Researcher: The target is the putative HTH-type transcriptional regulator YybR, from Actinomycetota.

Target sequence: METTHPHTACDDASHRGDLYSAECPCRDILDLVASKWSALIIGRLEERAHRFGELRRAVPGITQKMLTQTLRGLEHDGLVDRTVLAHKRPPQVEYSLTDLGHTVTEPLAAMREWTERHLPDVRAARLRFDEPTPG

Starting minibinder sequence: SEAARAREAREEIDEFLDNVLSMSKAPPGRIERFRRNFLRASREAIENGDVERADDLLDADEILGEFSEEALARYE

A model of the two together, with the target as the first chain:
């Protein structure tokens, strides 16, 4: 087994990532961004900024814990801004997409569109897979 | 009246947040206790259809959560 430091483009801050390198930090970014909850949250934030409660209602099925974890991750990766509106009484908190966050809206929208369009095809495939084998 | 009660409820949240945020060394346990109270109240507001109150309480919890993490960092 090789004992030297891995040599990858991902170690250089000025270089692109390589998702097919097992040690590339860009895999963590993909894990977050391509998650179901991230895709749905980013889709709502593309429309407008939202308060926490607004997002919870606008993304049915998400728990408060999952919404918190996902928003924290998106903020950590610089895709979402969290803004305290201190002029409101009481103060409010809004979430919105950063400029970087807007760069991922189109690919995520394409994934959502594919999923919605092909739901019947996937259901048909599942039925075929679940059929008993003849004989 | 309903409007007066709603205004008083918002003023209570606002006054509490002002008080907590002005403290330089709020204990994390006290903050967490209030967060649980706000979350409980938000669930009740949702059940009662009081969306505005629920959102105000959830936002208050969000603000207390950030403050609580800062307080814990100071202790370490």
């Amino acid at each position: 087994m090789e004992t030297t430091h891995p040599h990858t483009a991902c170690d250089d801050a000025s270089h692109r990532g390589d998702l097919y390198s097992a040690e590339c930090p860009c895999r963590d970014i993909l894990d977050l961004v391509a998650s179901k909850w991230s895709a749905l949250i980013i889709g709502r934030l593309e429309e407008r900024a939202h308060r926490f409660g607004e997002l919870r209602r606008a993304v049915p099925g998400i728990t408060q814990k999952m919404l918190t974890q996902t928003l924290r991750g998106l903020e950590h990766d610089g895709l979402v801004d969290r803004t305290v509106l201190a002029h409101k009484r009481p103060p409010q908190v809004e979430y919105s997409l950063t400029d970087l966050g807007h760069t991922v809206t189109e690919p995520l929208a394409a994934m959502r569109e594919w999923t919605e369009r092909h739901l019947p095809d996937v259901r048909a495939a599942r039925l075929r897979f679940d059929e008993p084998t003849p004989g | 009246s309903e409007a007066a009660r709603a205004r008083e409820a918002r003023e209570e949240i606002d006054e509490f947040l002002d008080n907590v945020l002005s403290m330089s060394k709020a204990p994390p346990g006290r903050i967490e206790r209030f967060r649980r109270n706000f979350l409980r109240a938000s669930r009740e507001a949702i059940e009662n259809g009081d969306v505005e109150r629920a959102d105000d309480l959830l936002d208050a919890d969000e603000i207390l959560g950030e403050f609580s993490e800062e307080a814990l960092a100071r202790y370490e």

Modeller: Every structure and outcome here comes from prediction, with no binding measured.

Researcher: The first round mutates the binder with L39→W in helix 2 and L58→M in helix 3. L39 grazes target Q64, and L58 grazes target F52, G53 and Q64. Does the pair impair predicted binding?

Modeller: Yes, severely. No reliable bound arrangement emerges. Tryptophan's bulk or methionine's longer reach may crowd the surface near target Q64, but the two can't be separated. The starting design remains the template, the best design so far and the base for the next mutations.

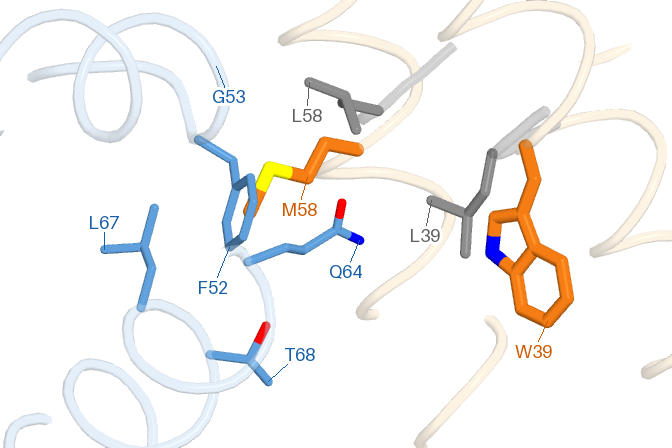
L39→W and L58→M laid onto the template's pose near target F52, G53 and Q64, with old side chains gray, new ones orange and target residues blue. Dashes in these pictures mark polar contacts in a single prediction; the text counts only contacts that most of the models share.

Researcher: Take L58→F alone, replacing that same lightly touching leucine. Is modelled binding better or worse than the template's?

Modeller: Much worse, and the binder has no dependable placement. Light contact need not mean spare room: a rigid ring probably fits poorly against target F52 and G53. L58 stays.

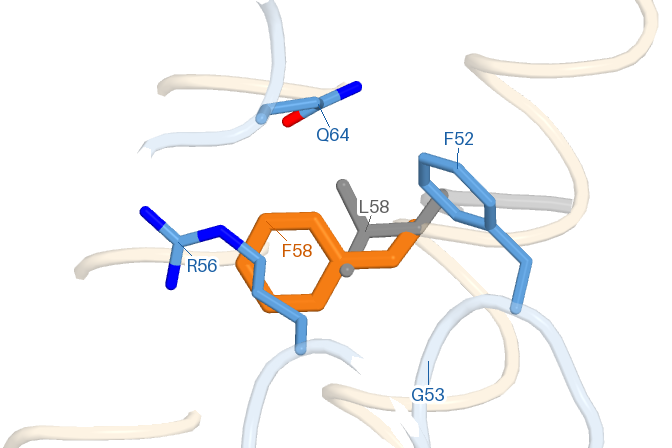
L58→F beside target F52, G53, R56 and Q64.

Researcher: In helix 1, D14 lies against target R89 and P90 and forms a salt bridge with R89, while L17 rests on target P91. Which way does predicted binding move with D14→L and L17→Q?

Modeller: It stays about flat, so the template is unchanged. L14 has no lasting contact, but Q17 lies along target R89, P90 and P91. Binder F16, V51 and D55 pick up packing on target P91, R57 and G53 respectively, though D55 loses its backbone hydrogen bond to target R51. The gains may offset the losses.

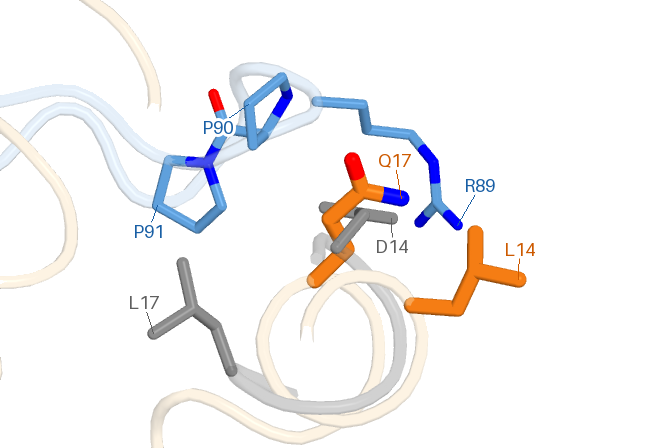
D14→L and L17→Q by target R89, P90 and P91, with the old binder laid onto the new pose.

Researcher: Next come D14→Q, D56→W and E62→D. Besides D14's link to target R89, these involve helix 3: D56 pairs with target R51 and touches P90, while E62 touches target F52, pairs with R82 and hydrogen-bonds to R82 and Y95. Is this variant expected to hold on more tightly?

Modeller: Seemingly not; its predicted grip loosens drastically, leaving no credible complex. Removing two acids and shortening a third plausibly weakens the pairing with the target's arginines, though no single mutation can be blamed.

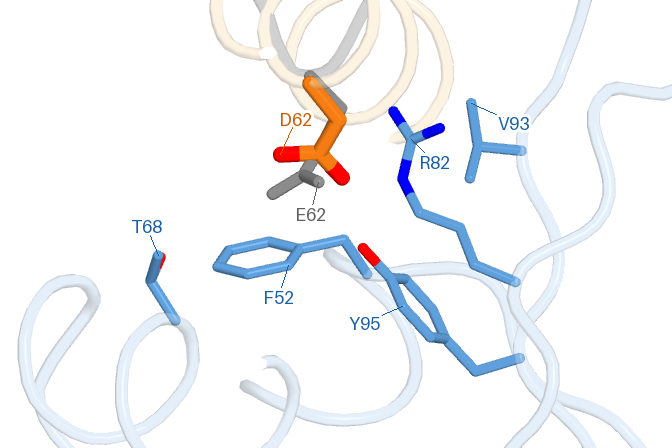
E62→D laid onto the template's pose among target F52, T68, R82, V93 and Y95.

Researcher: Binder E69, in helix 3, forms a salt bridge with target R72. Does E69→D gain or lose predicted affinity?

Modeller: It loses affinity in the prediction. D69 makes no persistent contact. Aspartate keeps the charge but is one carbon shorter, which probably makes R72 harder to reach. The template keeps E69.

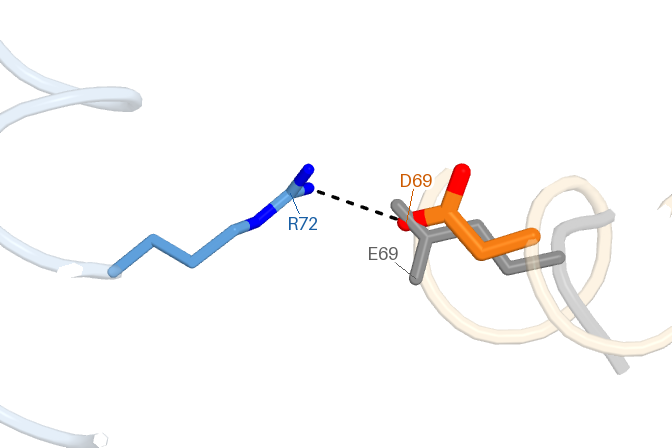
E69→D near target R72.

Researcher: Now L17→H, D59→E and E62→D. L17 sits on target P91, and E62 by target F52, R82 and Y95. D59, in helix 3, pairs with target R51, lies against Q92 and V93, and hydrogen-bonds to the V93 backbone. Is computed binding impaired?

Modeller: Yes, heavily, with no trustworthy pose. Both acids keep their charge, so their altered reach may matter, but the histidine could also contribute.

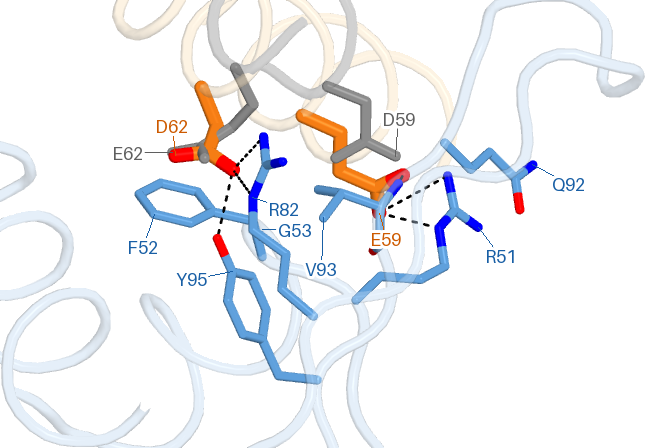
D59→E and E62→D near target R51, F52, R82, V93 and Y95.

Researcher: Binder D55, in helix 3, has a salt bridge with target R57 and a backbone hydrogen bond to target R51. Does D55→Y leave predicted binding better or worse?

Modeller: Far worse; the binder finds no convincing position. Tyrosine removes the negative charge facing R57 and adds a large ring, and either could explain it.

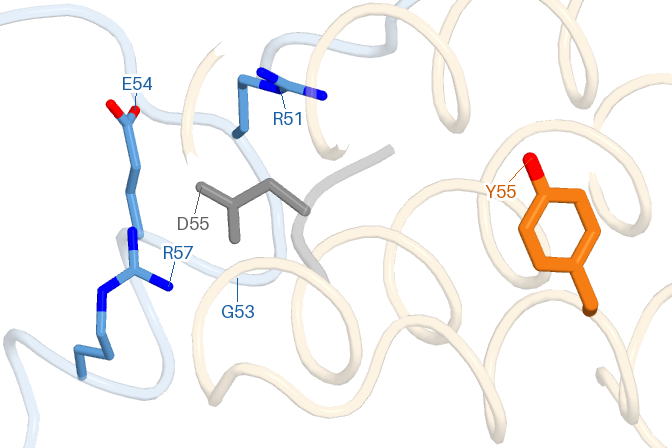
D55→Y laid onto the template's pose beside target R51, G53, E54 and R57.

Researcher: What about D59→E by itself, changing the aspartate that links target R51 to the V93 backbone? Where does modelled binding go?

Modeller: Sharply downward, again without a reliable complex. One extra carbon is enough. A backbone hydrogen bond needs precise distance and direction, so glutamate probably overshoots. This mutation alone could account for the earlier result with L17→H and E62→D.

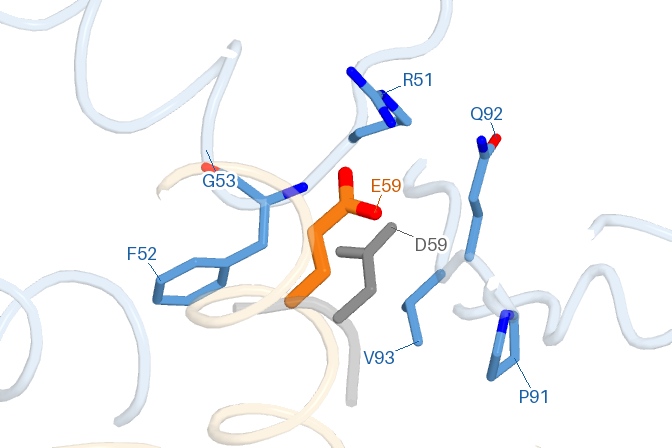
D59→E among target R51, F52, G53, P91, Q92 and V93.

Researcher: The next round combines E8→F, E44→A and D55→F. Binder E8 in helix 1 and E44 in helix 2 have no regular target contact, while D55 pairs with target R57. Is the computed hold any tighter?

Modeller: Seemingly not; it is far looser, and the placement is uncertain. The tyrosine result makes an uncharged ring at 55 the likeliest cause, although the other mutations aren't cleared.

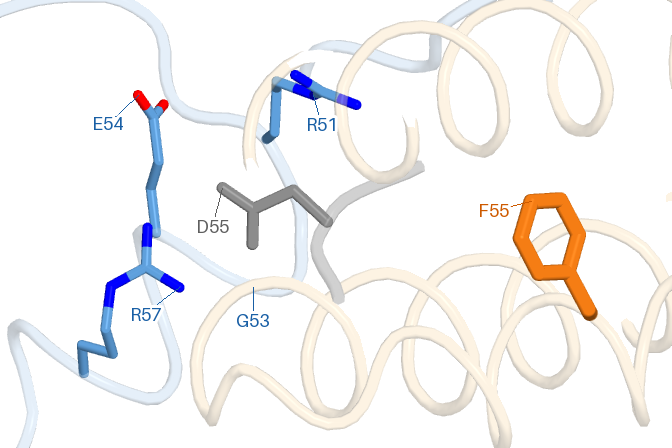
D55→F laid onto the template's pose beside target R51, G53, E54 and R57.

Researcher: Consider D14→S with F67→I. D14 contacts target R89 and P90, and binder F67, in helix 3, has no stable contact. Is predicted affinity gained or lost?

Modeller: Gained, and this variant becomes the template. S14 still touches target P90 but gives up the R89 salt bridge, and I67 stays off the target. The contacts don't explain the gain, though they suggest that bridge is dispensable.

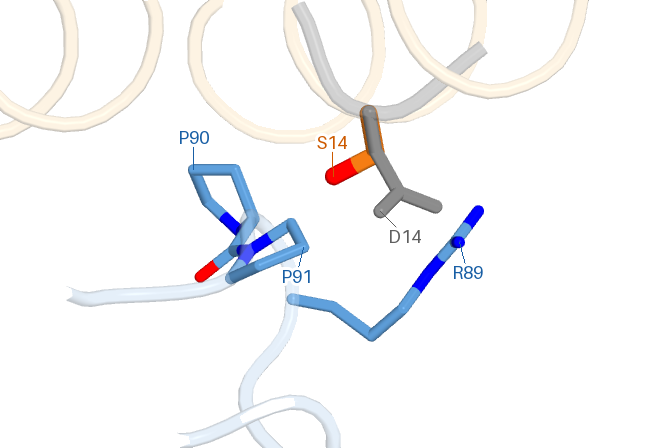
D14→S beside target R89, P90 and P91.

Researcher: On that template come S14→D, E44→R and D55→E. S14 touches target P90, E44 has no steady partner, and D55 engages target R51 and R57. Do they impair modelled binding?

Modeller: No, they improve it, and all three carry forward. E55 keeps the salt bridge to target R57 and packs against G53, E54 and R57, while D14 and R44 make no lasting contact. Helix 1 resettles: binder R10 and I13 leave target P90, L17 moves from P91 to P90, V20 meets P91 and L21 meets A86. The longer acid may seat the binder better, but its effect isn't isolated.

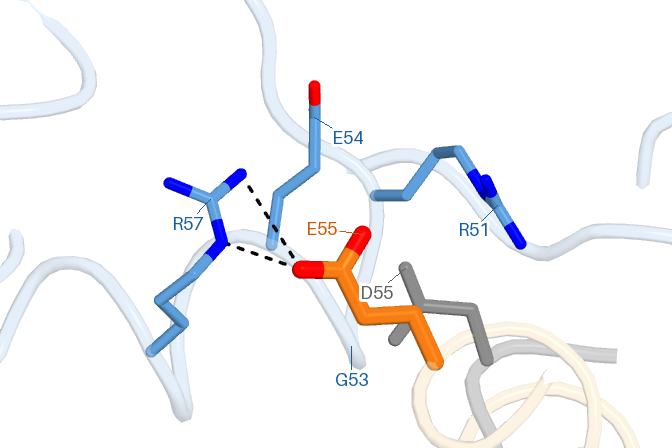
D55→E beside target R51, G53, E54 and R57.

Researcher: Now L21→Q, E62→D and E69→D. In this template, L21 in helix 1 rests on target A86 and P91. E62 lies against target F52, T68 and V93, hydrogen-bonding to T68 and Y95, and E69 pairs with target R72. Better or worse in the prediction?

Modeller: Worse, so none is kept. Q21 only brushes target A86. D62 trades target T68 for a salt bridge and backbone hydrogen bond with R82, and D69 retains R72 this time. Binder L39 and V51 gain packing on target Q64 and R57, while D59 loses its packing on target V93 and I63 on Q92. Poorer nonpolar fit may outweigh the new salt bridge.

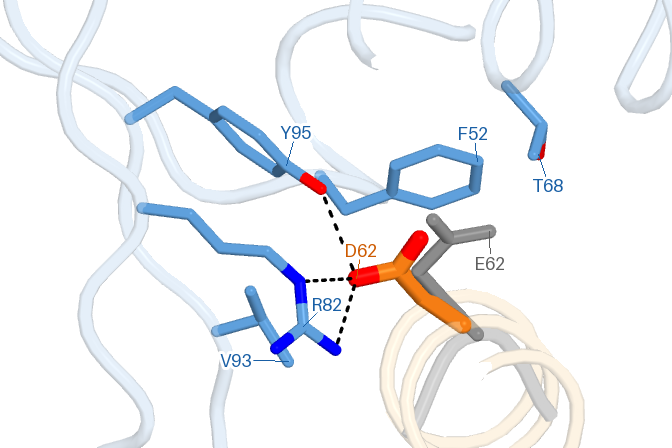
E62→D among target F52, T68, R82, V93 and Y95.

Researcher: Binder A41, in helix 2, has no consistent target contact. Which direction does predicted binding take with A41→L?

Modeller: Upward, and L41 joins the template. It doesn't reach the target either, but binder F38 now packs on target Q64, while E55 comes off target E54. The effect is presumably indirect, perhaps from leucine adjusting how the binder's helices fit together.

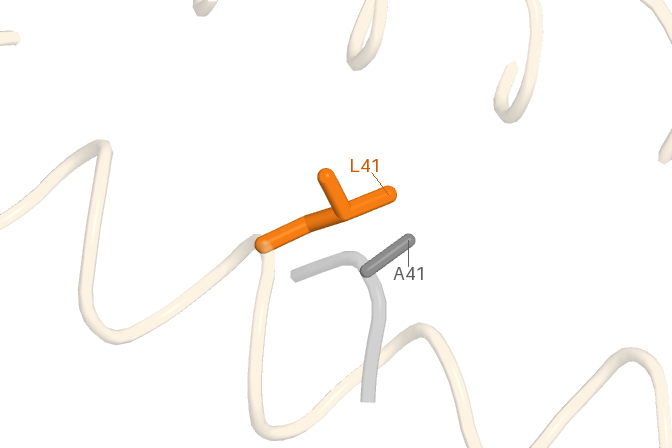
A41→L, with no target residue close enough to be drawn.

Researcher: Next are L17→I and I63→V. L17 sits on target P90, and I63, in helix 3, nestles against target V84, P91, Q92 and V93. Is the modelled grip tighter?

Modeller: Seemingly not; it loosens greatly. I17 still touches target P90, but V63 merely skims target V84, and binder E66 loses its packing on target R82. Valine probably underfills this nonpolar patch, though the change at 17 may contribute. The template stands.

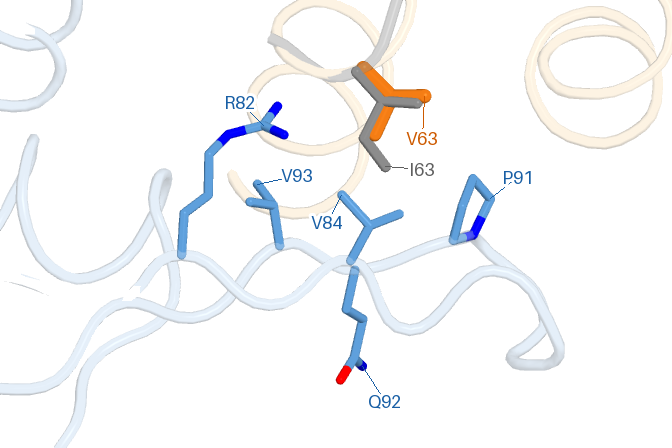
I63→V by target R82, V84, P91, Q92 and V93.

Researcher: Take F38→N, D59→W and E69→D. F38 touches target Q64 and E69 pairs with target R72. D59 pairs with target R51 and now hydrogen-bonds to the backbones of both G53 and V93. Does computed affinity rise or fall?

Modeller: It is predicted to fall steeply, with no dependable pose. Tryptophan is the main suspect, since it cannot reproduce aspartate's bonding at a site that rejects even glutamate. The other mutations could add to the loss.

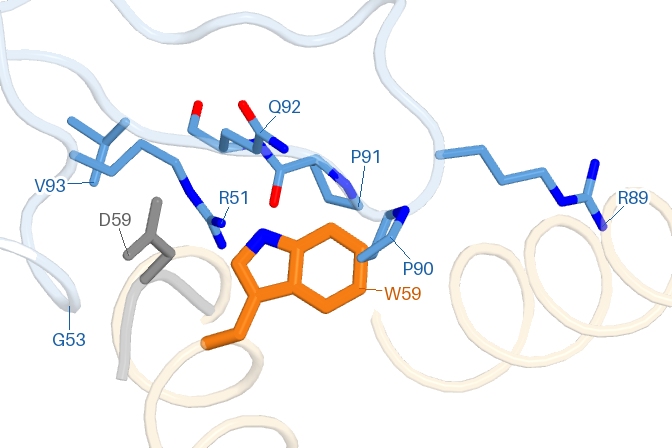
D59→W laid onto the template's pose near target R51, G53, Q92 and V93.

Researcher: What of D18→V, F38→Q and L58→F? D18, in helix 1, forms a salt bridge with target R89, F38 touches target Q64, and L58 now sits against target F52, G53, R56 and Q64. Is predicted binding impaired?

Modeller: Yes, badly, and no credible complex forms. L58→F is enough to do that in the starting design, so this says little about positions 18 and 38.

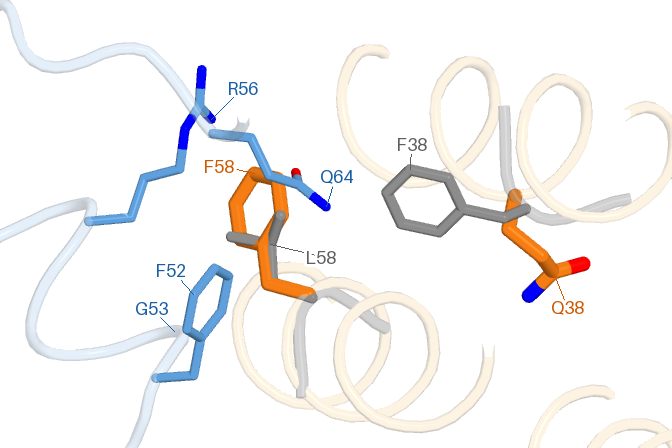
L58→F and F38→Q near target F52, G53, R56 and Q64.

Researcher: Then L21→Y and E62→I. L21 covers target A86 and P91, and E62 hydrogen-bonds to target T68 and Y95. Better or worse than the template, as modelled?

Modeller: Much worse. Y21 keeps only target P91. I62 lies against target F52, R82 and V93, but its side chain cannot hydrogen-bond. Binder D18 loses its bridge to target R89, V20 leaves target P91, and F38 leaves target Q64. Lost polar anchoring and a displaced helix 1 may both matter.

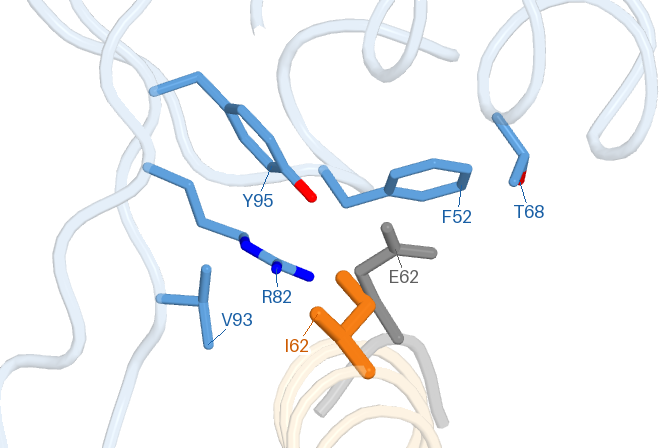
E62→I among target F52, T68, R82, V93 and Y95.

Researcher: Which design is best overall?

Modeller: The template from the A41→L round. It differs from the start by A41→L, E44→R, D55→E and F67→I, with position 14 back to aspartate. Its predicted binding is far better than the start's, and its modelled interface is confident.

Final sequence: SEAARAREAREEIDEFLDNVLSMSKAPPGRIERFRRNFLRLSRRAIENGDVERAEDLLDADEILGEISEEALARYE

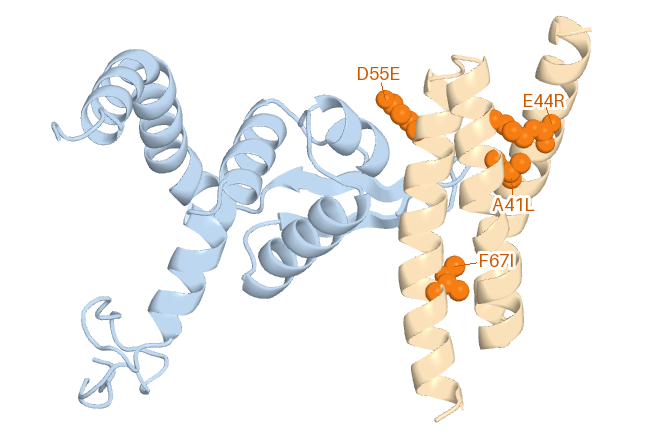
The final complex, with the target pale blue, the binder pale orange and side chains that differ from the start as orange spheres.

Researcher: So what does this target want from a binder?

Modeller: The predictions favor a helix 3 whose acids meet the target's arginines: E55 with R57, D56 and D59 with R51, E66 with R82, and E69 with R72. Length matters alongside charge. Position 59 favors aspartate, which also bonds to the target's backbone, and 69 favors glutamate. Position 55 takes either acid. At 62, glutamate reaches target T68 and Y95, though its replacements all come with other mutations.

Between the acids, the predictions favor closely fitted aliphatic side chains: L58 against target F52 and G53, and I63 against target V84 and V93. Binder L17, V20 and L21 cover the target's A86 to P91 loop, with D18 pairing with target R89. Binder F38 and D61 meet target Q64, and leucine at binder position 41 seems to help from outside the interface.

They argue against aromatic rings at 55 or 58, lengthening D59 and shortening E69. Less certainly, they disfavor shrinking I63 or replacing L21 or E62.